# Editing a nanobody against Caenorhabditis LAMTOR5

A histidine at the end of an exposed strand marks this site on Caenorhabditis late endosomal/lysosomal adaptor and MAPK and MTOR activator 5 (LAMTOR5). All structures and binding effects here come from prediction, not from laboratory measurement.

Target sequence: MESKLEQNVTAMMSSTGASGITVADSEGVRLHSAGKITDMANVGSLMIADAKNMFPKGTRNKKNSYPIVTLHSSDGSKTTVANKHGETVSIHFQK

Starting nanobody (VHH, 121 residues): QVQLVESGGGSVQAGGSLRLSCAASGVISRINIMGWFRQAPGKQREFVAAIDVGDGSTYYADSVKGRFTITRDNAKNTMYLQMDSLKPEDTAVYYCNAVIRPSYNLIDIYWGQGTQVTVSS

A model of the two together, with the target as the first chain:
Amino acid sequence: MESKLEQNVTAMMSSTGASGITVADSEGVRLHSAGKITDMANVGSLMIADAKNMFPKGTRNKKNSYPIVTLHSSDGSKTTVANKHGETVSIHFQK
Amino acid sequence: QVQLVESGGGSVQAGGSLRLSCAASGVISRINIMGWFRQAPGKQREFVAAIDVGDGSTYYADSVKGRFTITRDNAKNTMYLQMDSLKPEDTAVYYCNAVIRPSYNLIDIYWGQGTQVTVSS
């Protein structure tokens, strides 16, 4: 009894070796998560929203294109965050 | 790739001052921006200040303008945050970060472990 979203997340965890995956809507409300949940997903969403302050001029594709942000934590873990079709997907890798 | 170590945190009375340091090491030649964020208990991490490594431009959150000053010593690869006129609402863990853009659509952000700042009334 798994939704299509749950099935896709499970497959993604298997293929990437991720420790955790979080999907959120455009308001930041968590739609689904699997594996380890970290606060770094929220930090990643903040960084995507503030990307123009980091790279003035010409850093964005038109039509809802946002940069892919990888957060490297002091413990060696990393979290990659991307926006796709109004949803934010965060993928966490433990060291 | 990049390691960041914060120091200088501590406890002070309201109206006091602290100076935070963030030392960068590793593959640091590609750093574009260095900055400070803070996180109080139960709150999301928020922007405090940033400095463009190339041209030295500085940026501040409205809540700290006129009280905080960010500087960088290029020779030591160390960034500083001078915090004056501290208020209890400045109490937080302060994190430094370093931002690298490997390509036009990719951003790598490196974070330190944080240093606690506590301001008592």

Numbering is sequential along each chain rather than by an antibody scheme, and every edit is to the binder. At the start, the binder's CDR3 runs alongside the target strand, with Asn105, Ile107, Ile109 and the adjoining framework Trp111 making backbone hydrogen bonds to target Ile68, Thr70 and His72. Binder Val99, Arg101 and Ile107 gather around target Phe55, while framework side chains cover the target's helical Met40, Val43 and Met47.

## Ile100 to Arg, Leu106 to Met, Asp108 to Glu

In prediction, this variant looks like a far worse binder than the starting design. Originally, binder Leu106 rests on target Ile68, Asp108 hydrogen-bonds to target His72, and Ile100 has no steady partner. The variant cannot be placed reliably, so contacts cannot identify the damaging edit.

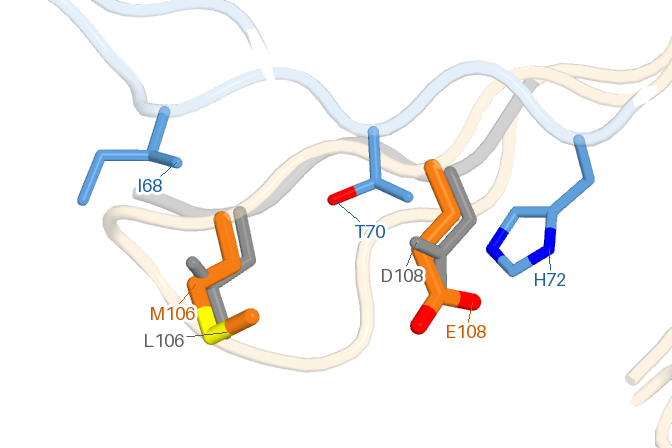
Asp108 to Glu and Leu106 to Met, with old side chains gray, new ones orange, and target Ile68, Thr70 and His72 blue. These views use one predicted model apiece and draw its polar contacts as dashes; the text goes by what most predictions agree on, which may be fewer bonds.

## Val99 to Leu, Asn105 to Val, Tyr110 to Asn

With these edits in place, predicted binding is far weaker than for the running best. The original residues meet target Phe55, the Ile68 backbone and His72, respectively. No dependable complex emerges once all three change, and their effects cannot be separated.

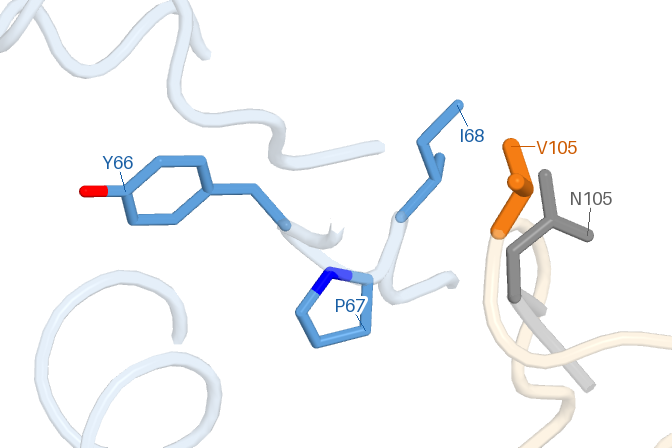
Asn105 to Val beside target Tyr66, Pro67 and Ile68.

## Ile107 to Val, Asp108 to Leu

This variant shows much poorer predicted binding. Binder Val107 keeps the isoleucine's backbone bonds and its packing on target Phe55, Pro67 and Val69. Leu108 only grazes target Thr70 and His72, and its nonpolar side chain cannot hydrogen-bond to the histidine. That points toward position 108, although neither edit is isolated.

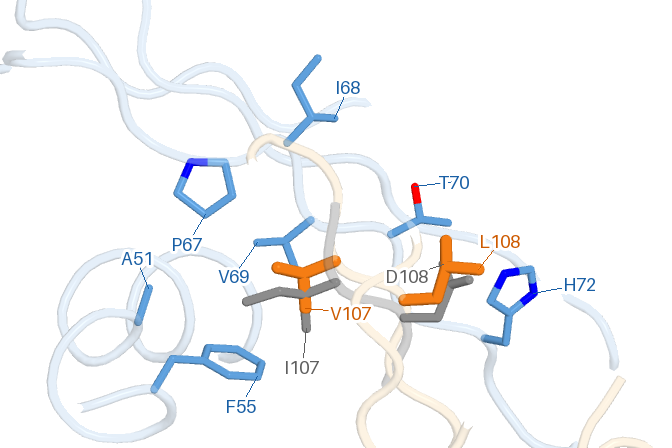
Ile107 to Val and Asp108 to Leu near target Phe55, Val69, Thr70 and His72.

## Arg101 to Gln, Leu106 to Thr, Asp108 to Arg

Computed scoring places this combination far below the running best. Binder residue 101 moves from target Phe55 to Pro56 and Thr59, Thr106 nearly loses target Ile68, and Arg108 gives up the bond to target His72. New packing by binder Asn32 and Phe47 apparently cannot offset a looser fit along the strand.

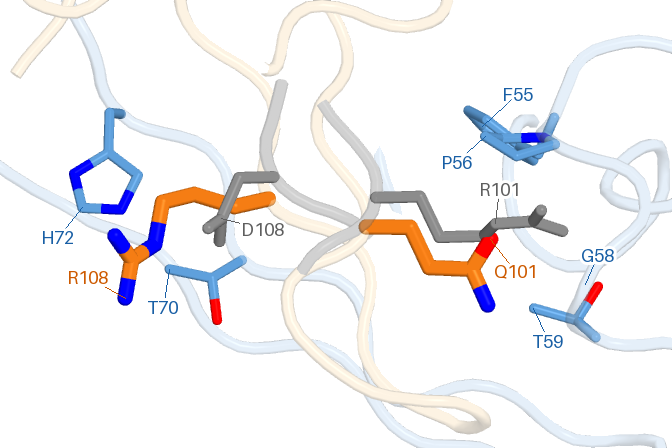
Arg101 to Gln and Asp108 to Arg with target Phe55, Pro56, Thr59 and His72.

## Val99 to Thr

Following Val99 to Thr, the modelled complex is about equally stable, and the edit is not kept. Threonine has valine's branched shape and likewise rests on target Phe55. The hydrogen bond from binder Asp108 to target His72 disappears, suggesting that this bond alone is not decisive.

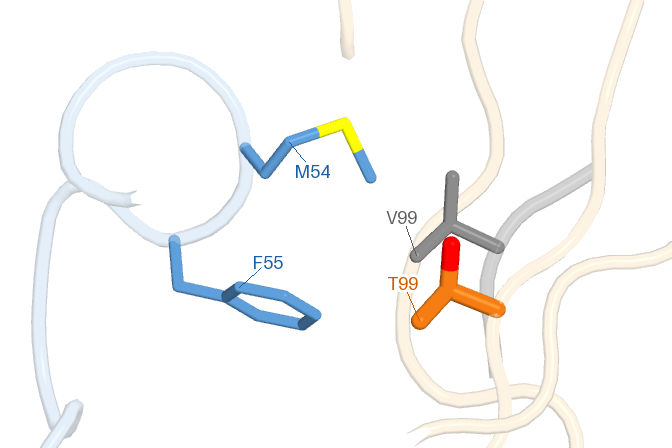
Val99 to Thr beside target Met54 and Phe55.

## Ile107 to Asn

Per the model, Ile107 to Asn probably lowers affinity sharply. The isoleucine lies against target Phe55, Pro67 and Val69, whereas the variant has no trustworthy placement. In this background, the loop may depend on that nonpolar packing to settle against the strand.

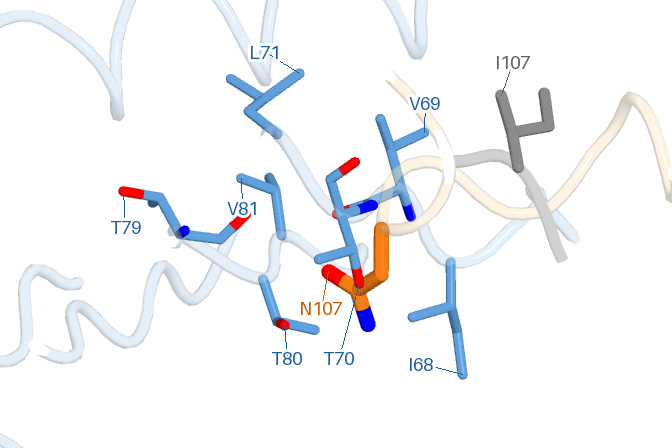
Ile107 to Asn, laid onto the earlier design's pose, near target Ile68, Val69, Thr70 and Leu71.

## Tyr110 to Leu

The Tyr110 to Leu variant looks like a far worse binder in prediction. The tyrosine packs against target His72, and with leucine the binding arrangement becomes uncertain. A plausible inference is that a flat aromatic side chain suits the histidine ring better than a branched aliphatic one.

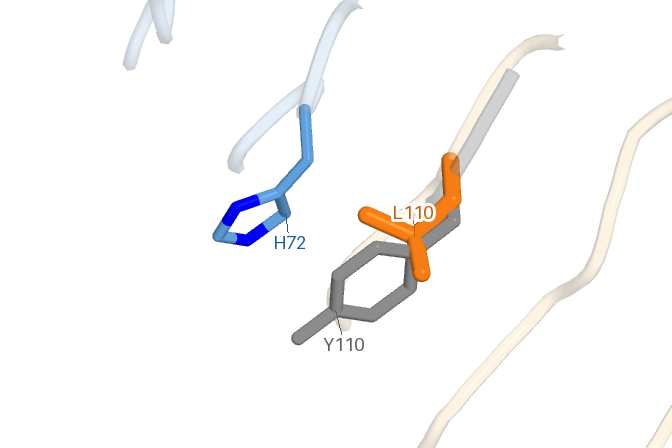
Tyr110 to Leu, laid onto the earlier design's pose, beside target His72.

## Arg101 to Trp

With Arg101 to Trp in place, binding is expected to be far weaker. Arginine leans on target Phe55, but the tryptophan variant yields no reliable contacts to compare. Its rigid, bulky ring may fit poorly where a flexible chain can adapt to the target loop.

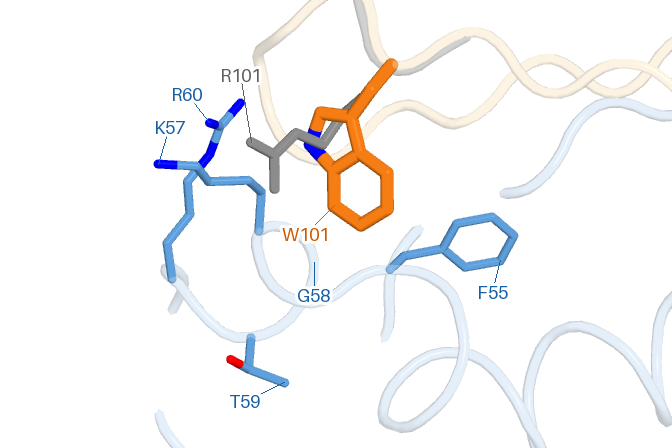
Arg101 to Trp near target Phe55, Lys57, Thr59 and Arg60.

## Arg101 to Gln

The Arg101 to Gln variant shows better predicted binding and becomes the running best. Glutamine packs on target Pro56 instead of Phe55. Binder Val99 also leaves Phe55, but binder Asn32, Phe47 and Tyr104 gain target Pro56, Met54 and Arg60, respectively. A smaller, neutral side chain may let more of the binder settle in. The earlier loss involving this edit therefore probably arises from its companions at 106 and 108.

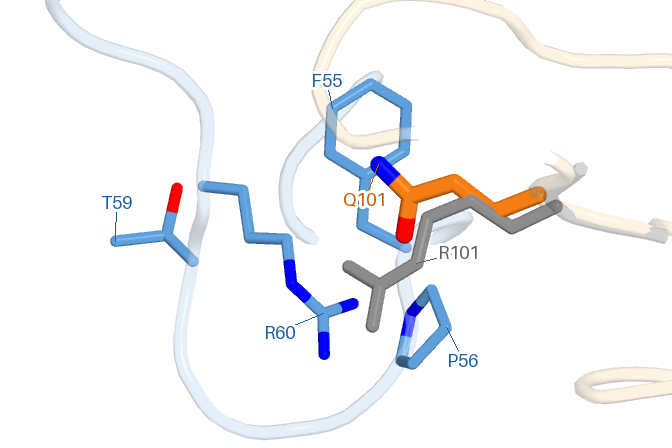
Arg101 to Gln near target Phe55, Pro56, Thr59 and Arg60.

## Tyr59 to Arg, Leu106 to Gln

Computed scoring places this pair above the running best, and both edits carry forward alongside Gln101. In CDR2, tyrosine only brushes target Asn53, whereas the long arginine packs against it and hydrogen-bonds to its backbone. Binder Gln106 sits more loosely on target Ile68 than leucine does, and binder Trp111 replaces Ile109 against target Leu71. The new bond is a plausible source of the gain, but neither edit is tested alone.

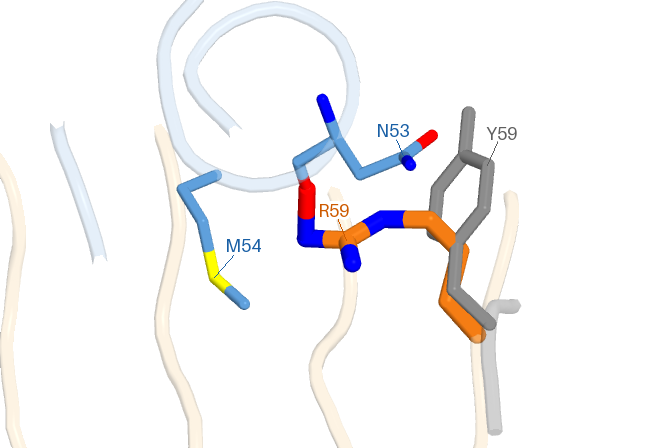
Tyr59 to Arg beside target Asn53 and Met54.

## Asn105 to Leu, Asp108 to Ser, Tyr110 to Arg

Following these edits, the modelled complex is far less stable. Much survives: binder Leu105 keeps the backbone bond to target Ile68, Ser108 still bonds to target His72, and Arg110 rests on that histidine. Packing from position 108 goes, as does a bond between binder Gln101 and target Thr59. These changes only partly explain so large a drop.

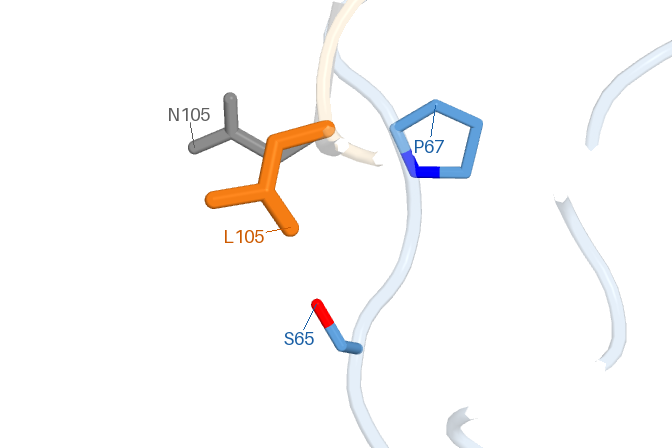
Asn105 to Leu beside target Ser65 and Pro67.

## Asn32 to Gly, Ile33 to Thr

Per the model, these CDR1 edits probably leave affinity about the same, and they are not kept. Glycine nearly loses target Pro56, while threonine keeps Pro56 but leaves target Phe55. New contacts from binder Phe37 to target Met54, and from binder Asp52 and Asp55 to target Lys57, may compensate.

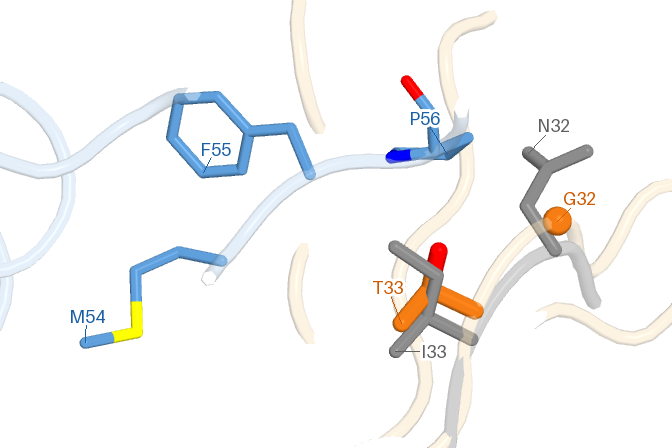
Asn32 to Gly and Ile33 to Thr near target Met54, Phe55 and Pro56.

## Arg59 to Ser, Asp108 to Gly, Tyr110 to Phe

In prediction, this variant looks far worse than the running best. Binder Ser59 still bonds to the target Asn53 backbone and Phe110 still meets target His72. However, Gly108 loses the histidine, and binder Gln101 loses target Thr59. Glycine may also loosen the paired strand, and a new salt bridge from binder Asp52 to target Lys57 does not rescue the design.

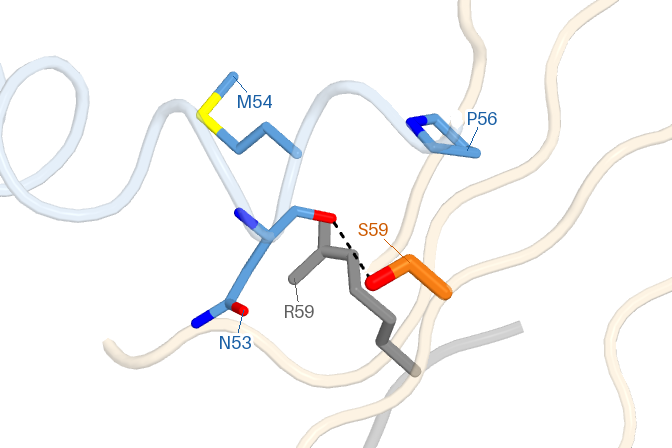
Arg59 to Ser near target Asn53, Met54 and Pro56.

## Ile107 to Asn, on the updated background

With Ile107 to Asn in place, predicted binding is weaker than for the running best. Asparagine keeps target Phe55 and the backbone pairing, and adds a hydrogen bond to the target Ile68 backbone. It gives up packing on target Thr59, Pro67 and Val69, which here seems to cost more than the bond returns.

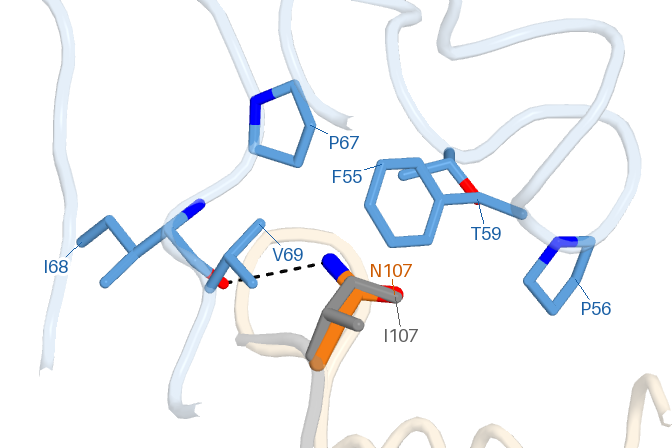
Ile107 to Asn among target Phe55, Thr59, Pro67, Ile68 and Val69.

## Arg59 to Gly, Tyr110 to Asp

This variant shows much poorer predicted binding. Binder Gly59 has no side chain to hold target Asn53, and Asp110 scarcely reaches target His72. Binder Asp108 also loses its bond to that histidine. Weakening separate parts of the interface together probably accounts for the drop.

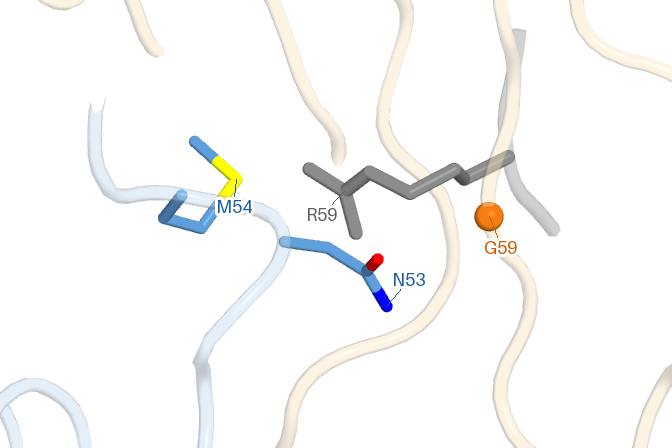
Arg59 to Gly beside target Asn53 and Met54.

## Tyr104 to Gly, Ile107 to Asn, Ile109 to Val

Computed scoring places this combination above the running best, and all three edits carry forward. Binder Gly104 gives up the tyrosine's contact with target Lys62. Asn107 again trades packing for a bond to the target Ile68 backbone. Val109 keeps its backbone bonds and target Met47, and shifts from target Val69 to Leu71.

Since Asn107 alone is unfavorable on the same background, one or both companions must matter. Glycine may let the loop bend differently, or valine may ease the fit against the strand.

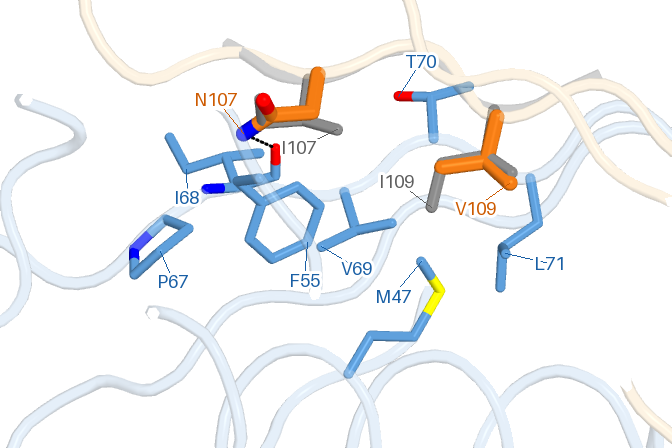
Ile107 to Asn and Ile109 to Val with target Met47, Phe55, Ile68, Val69 and Leu71.

## Val99 to Ile, Asn105 to Met, Asn107 to Trp

Following these edits, the modelled complex is less stable. Binder Ile99 stays on target Phe55, and Trp107 spreads across target Met47, Ala51, Phe55, Pro67 and Val69. However, Met105 cannot reproduce the asparagine's bonds to the backbone of target Arg60, Ser65 and Tyr66. The extra bond from position 107 to target Ile68 also goes, as does binder Gln101's bond to target Thr59. Added nonpolar contact seems a poor exchange for this polar network.

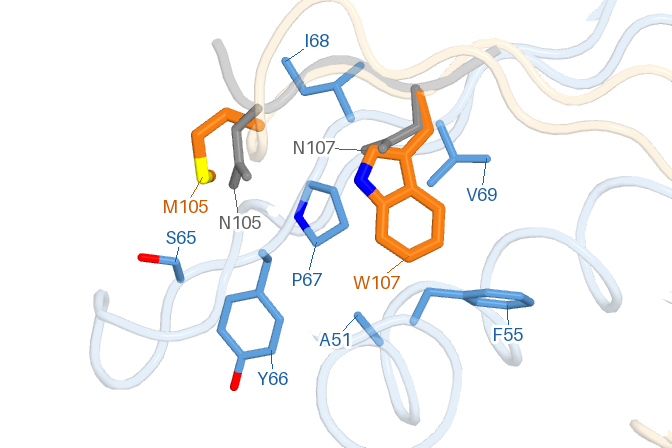
Asn107 to Trp and Asn105 to Met near target Ala51, Phe55, Ser65, Pro67 and Val69.

## Arg59 to Asn, Gln101 to Ser

Per the model, this pair probably lowers affinity. Binder Asn59 still touches target Asn53 and Ser101 still touches target Pro56, but their predecessors' hydrogen bonds to target Asn53 and Thr59 are gone. Both replacements are polar yet shorter, suggesting that reach and geometry matter.

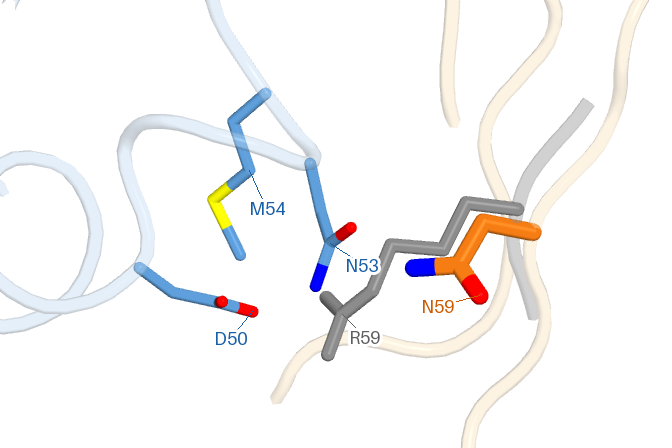
Arg59 to Asn near target Asp50, Asn53 and Met54.

## Arg59 to Tyr, Gly104 to Tyr, Asn107 to Leu

In prediction, this variant looks like a far worse binder than the running best. Binder Tyr59 leaves target Asn53 for Pro56, Tyr104 meets target Asn61, and Leu107 gains target Val69 but loses the extra bond to target Ile68. Binder Asn32, Phe47 and Gln101 also lose packing, so the edits together may shift how the binder sits.

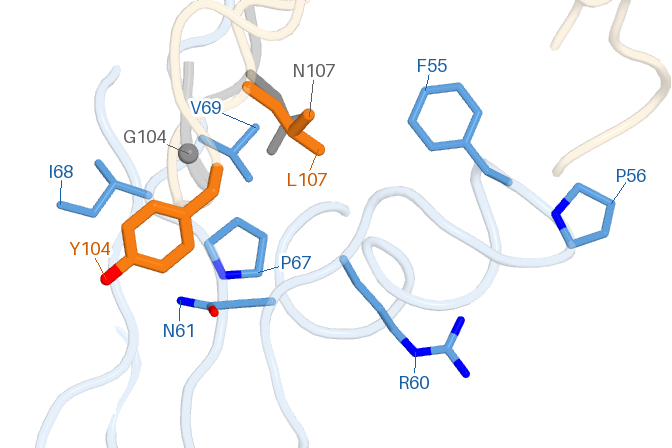
Asn107 to Leu and Gly104 to Tyr near target Phe55, Asn61, Ile68 and Val69.

## The resulting design

The overall best carries Tyr59 to Arg, Arg101 to Gln, Tyr104 to Gly, Leu106 to Gln, Ile107 to Asn and Ile109 to Val. It is predicted to bind far better than the start, and its interface is modelled with confidence.

Final sequence: QVQLVESGGGSVQAGGSLRLSCAASGVISRINIMGWFRQAPGKQREFVAAIDVGDGSTRYADSVKGRFTITRDNAKNTMYLQMDSLKPEDTAVYYCNAVIQPSGNQNDVYWGQGTQVTVSS

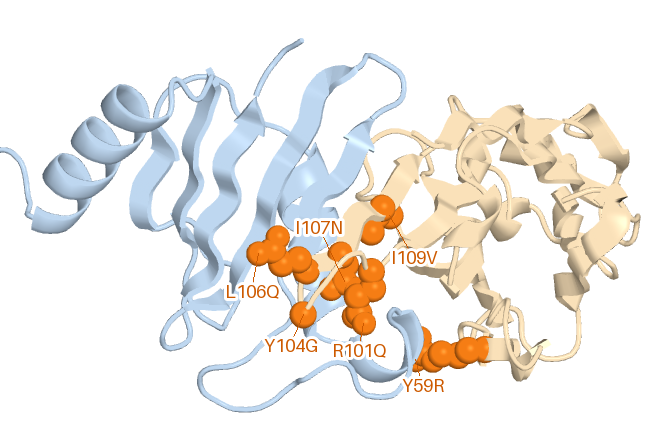
The whole final complex, with the target pale blue, the binder pale orange, and side chains that differ from the start as orange spheres.

## What this target wants from a binder

The predictions favor a CDR3 that pairs its backbone with target Ile68, Thr70 and His72, and presents Asp108 and Tyr110 to the histidine. Every variant that replaces either residue fares far worse, although only Tyr110 to Leu is tested alone.

They also favor nonpolar cover beside the strand. Binder Phe37, Phe47, Val109 and Trp111 together meet target Met40, Val43, Met47, Met54 and Leu71. At binder position 99, a small branched residue, valine or threonine, suits target Phe55.

Around that core, the preference is for well-placed polar side chains: binder Gln101 at target Pro56 and Thr59, binder Arg59 at target Asn53, and binder Asn105 against the target loop's backbone. Of these, only Gln101 has an isolated benefit. At binder position 107, isoleucine is favored over asparagine as a single choice, and asparagine comes out ahead only together with Gly104 and Val109.

The predictions argue against tryptophan at 101, against combinations that shorten Arg59, and against trading the hydrogen bonds of Asn105 and Asn107 for nonpolar bulk.